The target is a glutaredoxin family protein from Burkholderiaceae.

Target sequence: MKRASGAPFVLYGRAWCHLCEDMRAELEPIAARHGLGVEWIDIDEDPLLEARYNERVPVLMLDGVELCQYRLDVRAVNAALDAREPRGR

Starting nanobody, numbered sequentially along the chain: QVQLQESGGGLVQAGGSLRLSCTTSGLTSRIIALSWFRQAPGEEREFVGAILTITGSTDYADSVKGRFTISRDNAKNTFYLQMNSLKTEDTAVYYCAALVRFSGGNSYSYMYWGQGTQVTVSS

Modelled complex:
């Protein structure tokens, strides 16, 4: 019952966070373009996550590696996606 | 859950047109993006185009831009890929895929895939 397979993006955020909503909205088209899922995690529902991420949300992870915080870094995301996906040659 | 079924594939001459359909069912109101992908034999699956359901904004791969158009018919829960000016390079199995958001305190966006429909473009 955990996360569906194909959700390698994890976005840490909190409710009523404009920057978090903006990052999610910008990320979802990229995720769709690459056929990947996104998990949204509300840090306020886990005291360990709240302590870890408190002032830093939103934070975006791909395959457990932090790519950016605060604003979506499209270059970092695209670079990580390129490294992740073997292209036919 | 969301189920996707492609149809409309077939054999067409280069320069011709074909319209693919992706009929959706289940929790269709939770679809946030509908994408088309294709895969030719021996190739990796590649992105063709997508439509964001909330804004209607579309995006296309450079190789098909200007020739392919994605649209939707909400009454039929169906998305379309109109393919014009087809080239032999467009020969592939075409898949629709839906990015579906499940709501809650923590939530997920999960990609559901159709079974694919063959498009063959002959010269």

All structures and binding effects described here are computed predictions, not experimental observations.

## Round 1: I32M

Following I32M in CDR1, the target is predicted to be bound about as well as by the parent, which here is the starting nanobody. The binder's I32 rests against E28 in a target helix, and the longer, unbranched methionine does the same. Binder M111 picks up a contact with target L36, without evident benefit. The mutation is not kept.

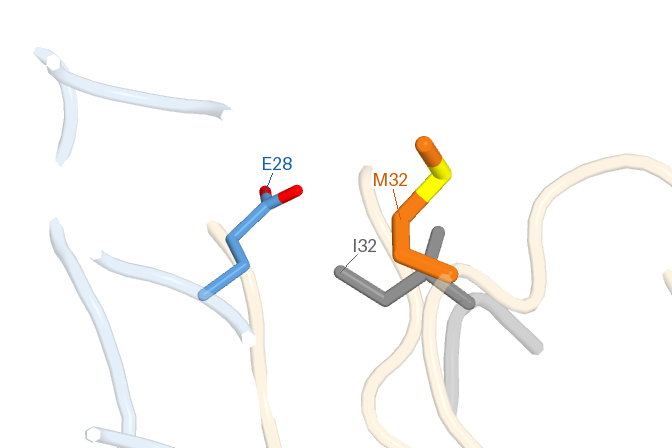
Close-up of I32M with target E28, showing the old side chain in gray, the new one in orange and the target in blue. Each close-up shows one of several predicted models, with close polar atoms joined by dashes; the description keeps to bonds found in a majority of the models.

## Round 2: S35I

In terms of predicted binding, S35I in CDR1 is a large step backward from the parent. The binder's S35 forms a hydrogen bond to the backbone of target A32, and the variant cannot be placed reliably on the target. Isoleucine removes the hydroxyl and adds bulk close to the helix, either of which could be responsible. Serine stays.

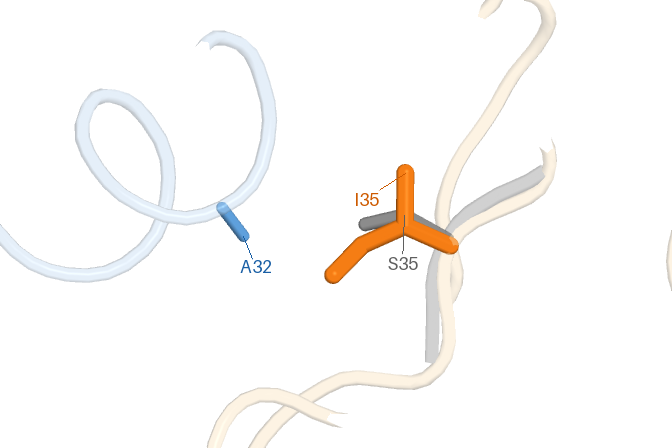
S35I beside target A32, with the variant laid onto the parent's pose.

## Round 3: R101E and S109W

The modeled complex suggests that R101E and S109W together, both in CDR3, tighten binding relative to the parent. The binder's R101 forms a salt bridge with target E28 but also lies against the similarly charged target R24. Glutamate replaces this mixed arrangement with a salt bridge to R24.

At binder position 109, serine touches target V38 and shares a backbone hydrogen bond with it. Tryptophan keeps that bond and spreads its ring across target R24, L27, E28, A31 and V38, where the helix meets a strand. Binder L99 also gains contact with target A31, while the hydrogen bond from binder S35 drops out. Better charge pairing and greater burial of nonpolar surface are both plausible causes, and their contributions cannot be separated. The double mutant becomes the parent.

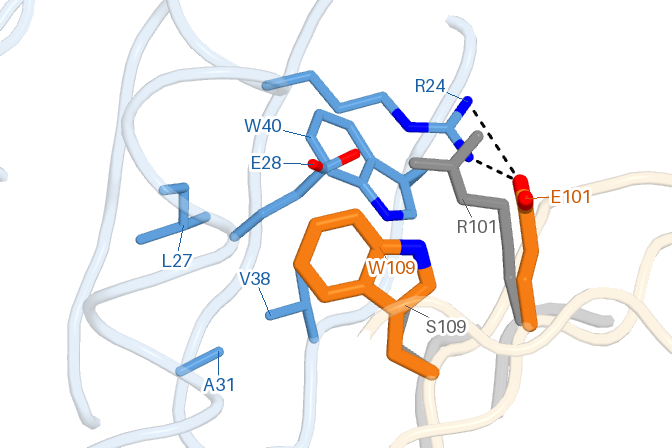
R101E and S109W with target R24, L27, E28, A31, V38 and W40.

## Round 4: S35F and W109F

Following S35F in CDR1 and W109F in CDR3, the target is expected to be bound far worse than by the parent. No dependable binding geometry emerges. Phenylalanine at binder position 35 puts a ring where serine only grazes target A32, while at 109 it offers less surface than tryptophan to the patch between target R24 and V38. Round 2 suggests that the first mutation might suffice to cause the loss, so the cost of W109F alone is unknown. Both are discarded.

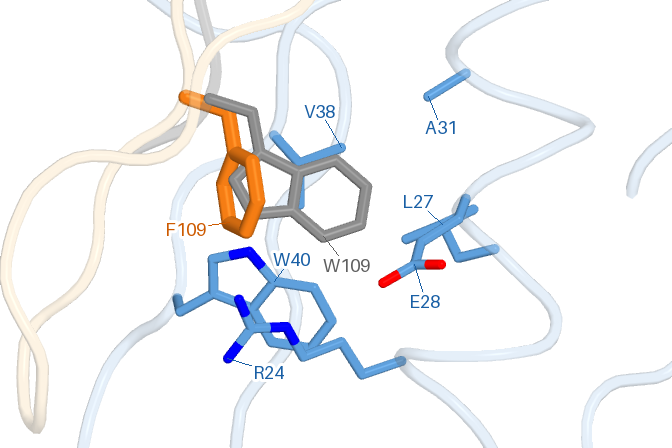
W109F with target R24, L27, E28, A31, V38 and W40, the variant laid onto the parent's pose.

## Round 5: L52D

For predicted binding, L52D in CDR2 is a step backward from the parent. The binder's L52 lies against target E28 and P29. Aspartate gives up this packing and brings a negative charge close to E28, and binder L99 loses contact with target A31. Charge repulsion and the missing nonpolar surface probably both contribute. Leucine is retained.

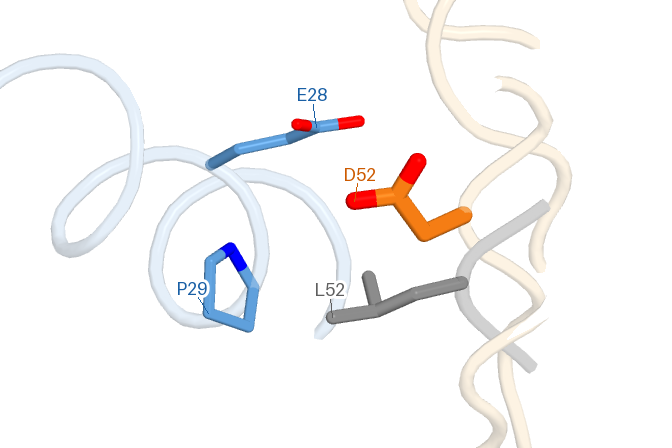
L52D near target E28 and P29.

## Round 6: L52M

The modeled complex suggests that L52M leaves binding about where it is in the parent. Methionine at this binder position still meets target P29 but no longer E28, and the binder's framework F37 loses contact with target R33. Unlike aspartate, methionine keeps the site uncharged and hydrophobic, which may explain why it is tolerated. The parent is unchanged.

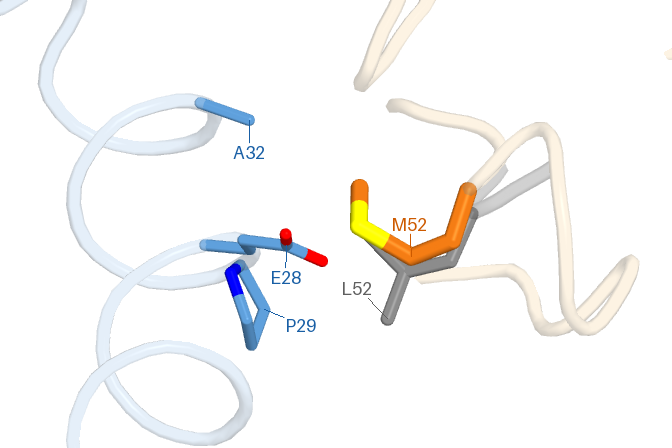
L52M with target E28, P29 and A32.

## Round 7: L52I

With L52I, the target should be bound about as well as by the parent, according to the prediction. Isoleucine reproduces leucine's contacts with target E28 and P29. Taken together, the substitutions at binder position 52 suggest that nonpolar character matters more than exact shape. The mutation is not carried forward.

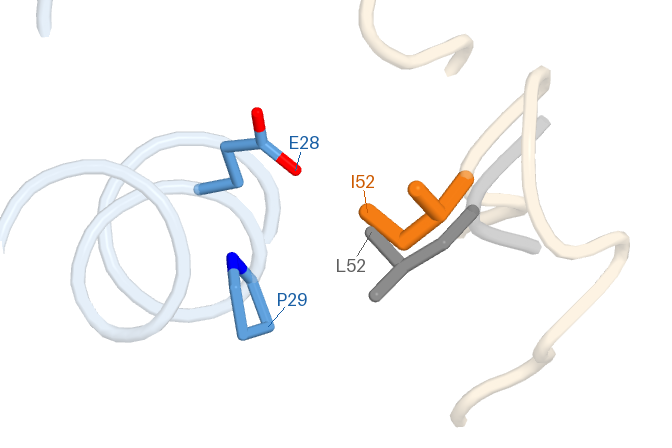
L52I with target E28 and P29.

## Round 8: Y108G

In terms of computed binding, Y108G in CDR3 is an improvement over the parent. The binder's Y108 leans on target E39, whereas glycine only brushes the target strand from V38 to W40. Other contacts shift as well: binder Y110 reaches target A7 and binder W113 reaches target G35, while binder L99 leaves target A32 and binder N106 loses its contact with target I41 and its hydrogen bond to the D42 backbone.

These exchanges do not clearly account for the gain. One possibility is that a flexible glycine lets CDR3 settle more comfortably between binder residues 107 and 109, which both bond to the strand's backbone. Y108G joins the parent.

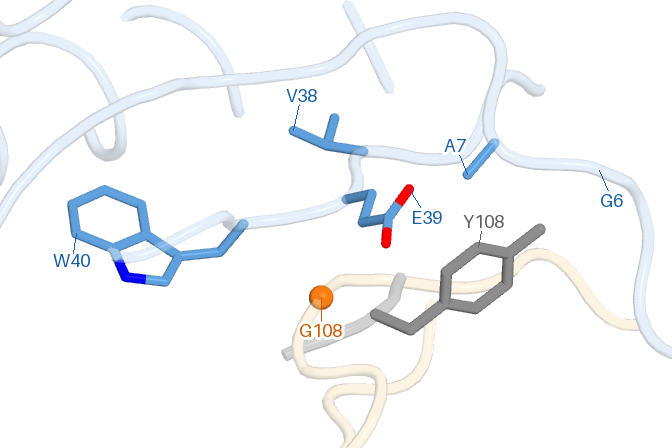
Y108G with target G6, A7, V38, E39 and W40.

## Round 9: Y110L

Modeling indicates that Y110L in CDR3 makes little difference to binding relative to the parent. The binder's Y110 sits against A7 in the target's N-terminal loop, while leucine makes only glancing contact with target S5, A7 and G37. Binder N106 gains a hydrogen bond to target E39. The aromatic ring appears dispensable, but its replacement brings no advantage and is not kept.

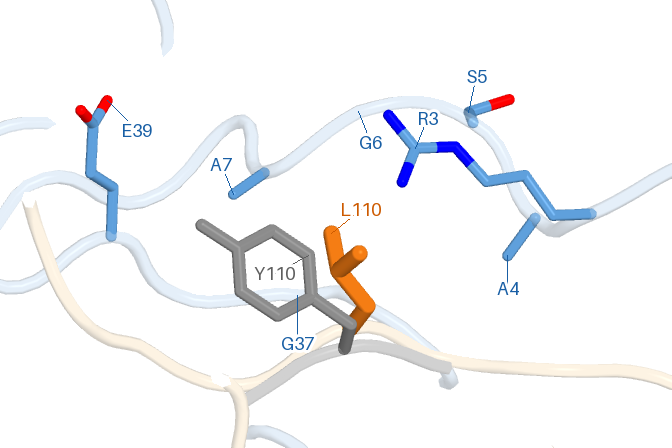
Y110L with target residues R3 to A7, G37 and E39.

## Round 10: Y110S and M111Y

Following Y110S and M111Y in CDR3, the target is predicted to be bound far worse than by the parent. Serine at binder position 110 gives up target A7 and only skims R3. At 111, methionine touches target G35, whereas tyrosine contacts A32, G35 and L36 and forms a hydrogen bond to the A32 backbone. Binder W109 gains contact with target A31, but binder L99 loses it, and binder W113 leaves target G35.

The added contacts therefore do not translate into a better design. The larger residue at 111 may displace its neighbors, or serine may be too small and polar at 110, but neither is tested alone. Both are dropped.

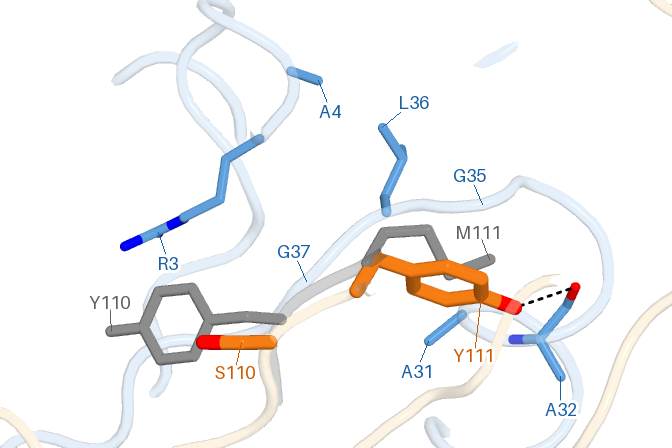
Y110S and M111Y with target R3, A4, A31, A32, G35, L36 and G37.

## Round 11: D59G

As far as predicted binding goes, D59G in CDR2 is a setback from the parent. The binder's D59 forms a salt bridge with target R33, and glycine makes no consistent contact. An unfavorable approach between binder E44 and target E85 also disappears, without rescuing the variant. The lost salt bridge is the simplest explanation, although glycine may also loosen the local backbone. Aspartate stays.

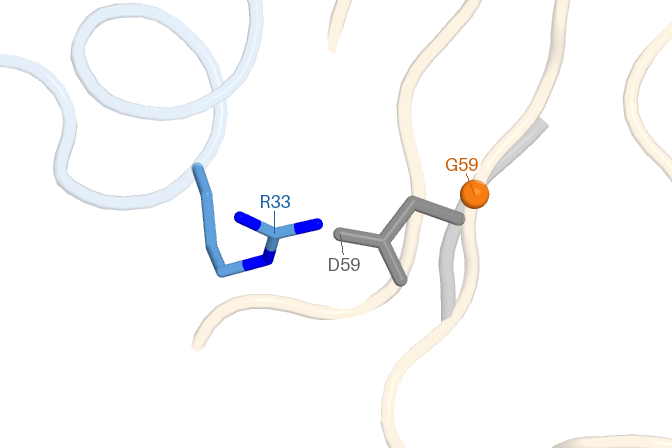
D59G near target R33.

## Round 12: L52D and W109T

The models suggest that L52D in CDR2 combined with W109T in CDR3 greatly loosens binding compared with the parent. The variant has no well-defined position on the target. Aspartate removes the leucine that covers target P29, and threonine is too short to replace tryptophan across target R24, L27, E28 and V38. L52D alone causes a smaller loss in round 5, so W109T probably adds to the damage, though the parent has since changed. Neither is kept.

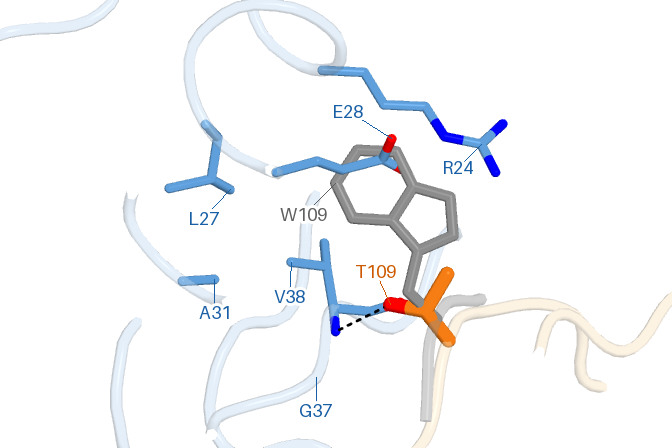
W109T with target R24, L27, E28, A31, G37 and V38.

## Round 13: I32M

Following I32M in CDR1, the target is expected to be bound better than by the parent. Both isoleucine and methionine rest against target E28, so the contacts do not explain the gain. The same mutation is neutral in round 1, before R101E, S109W and Y108G are present. Flexible methionine may suit the altered surroundings, particularly as binder W109 now also touches E28. I32M enters the parent.

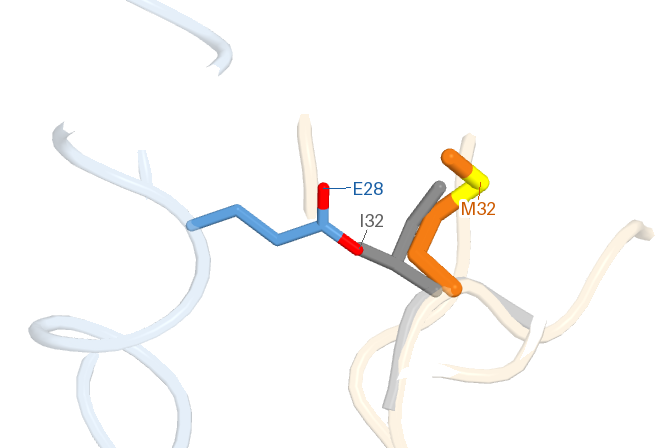
I32M beside target E28.

## Round 14: L99W

In terms of modeled binding, L99W in CDR3 is a major step backward from the parent. The binder's L99 fits against A31 on the target helix, and with tryptophan no reliable complex is obtained. The site probably lacks room for so large a ring. Leucine is retained.

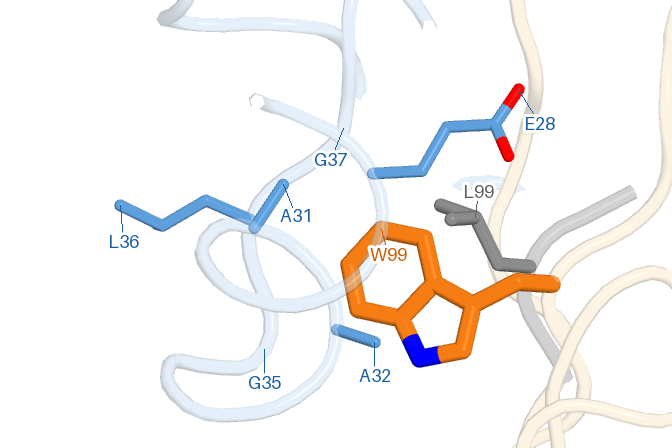
L99W with target E28, A31, A32, G35, L36 and G37, the variant laid onto the parent's pose.

## Round 15: S35T

The modeled complex suggests that S35T in CDR1 does not appreciably change binding from that of the parent. Here the binder's S35 again forms a hydrogen bond to the backbone of target A32. Threonine preserves it and adds nonpolar contact with the same residue. Set against the isoleucine result, this points to a preference for a small side chain bearing a hydroxyl. The parent keeps serine.

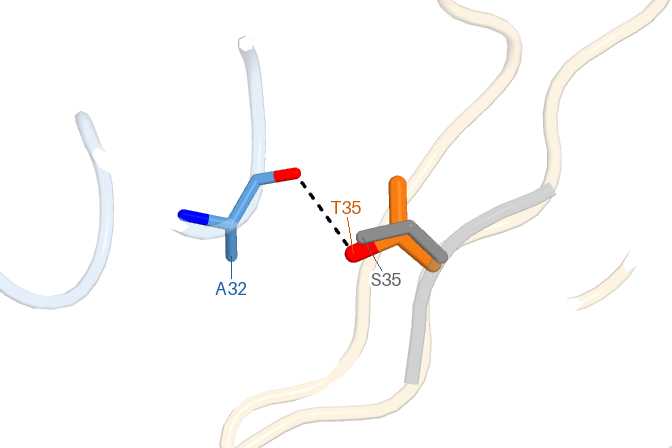
S35T beside target A32.

## Round 16: S107R

With S107R in CDR3, the target is predicted to be bound about as well as by the parent. The binder's S107 shares a backbone hydrogen bond with target W40. Arginine maintains it and lays its side chain against W40, but forms no salt bridge. The useful interaction here seems to be the main-chain one, which either residue can supply. The mutation is not adopted.

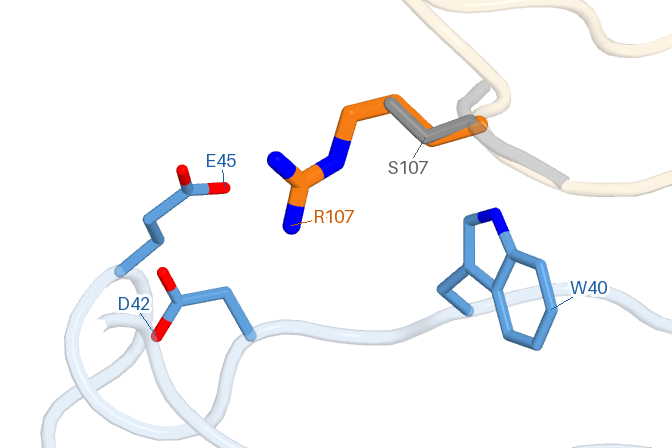
S107R with target W40, D42 and E45.

## Final design and target preferences

The best design is the one from round 13, carrying I32M, R101E, Y108G and S109W. It is predicted to bind far better than the starting nanobody, with a confidently modeled interface.

Final sequence: QVQLQESGGGLVQAGGSLRLSCTTSGLTSRIMALSWFRQAPGEEREFVGAILTITGSTDYADSVKGRFTISRDNAKNTFYLQMNSLKTEDTAVYYCAALVEFSGGNSGWYMYWGQGTQVTVSS

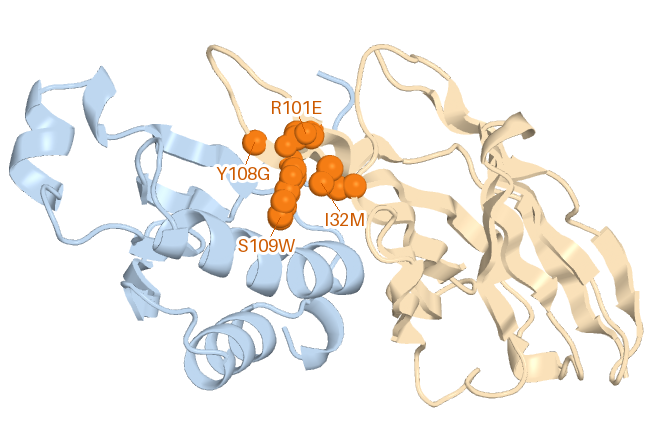
The final complex, with the target in pale blue, the binder in pale orange and side chains that differ from the start as orange spheres.

The predictions favor a binder that covers the target helix from R24 to H34 and runs CDR3 along the neighboring strand, with backbone hydrogen bonds from binder 107 and 109 to target W40 and V38. They favor tryptophan at binder 109, spanning helix and strand, together with glutamate at 101 facing target R24, although these are only gained as a pair. Aspartate is preferred at binder 59, facing target R33, which also contacts binder framework F37 and F47.

Along the helix, the favored binder side chains are modest in size: serine or threonine at 35, leucine at 99, leucine, isoleucine or methionine at 52 and, in the final background, methionine at 32. Glycine is preferred over tyrosine at 108, while 107 and 110 tolerate some variation. The predictions argue against bulky residues at binder 35 and 99, a negative charge at 52 near target E28, and removal of the acid at 59. Shrinking W109, or enlarging M111 while shrinking Y110, also appears unfavorable, though that evidence comes only from double mutants.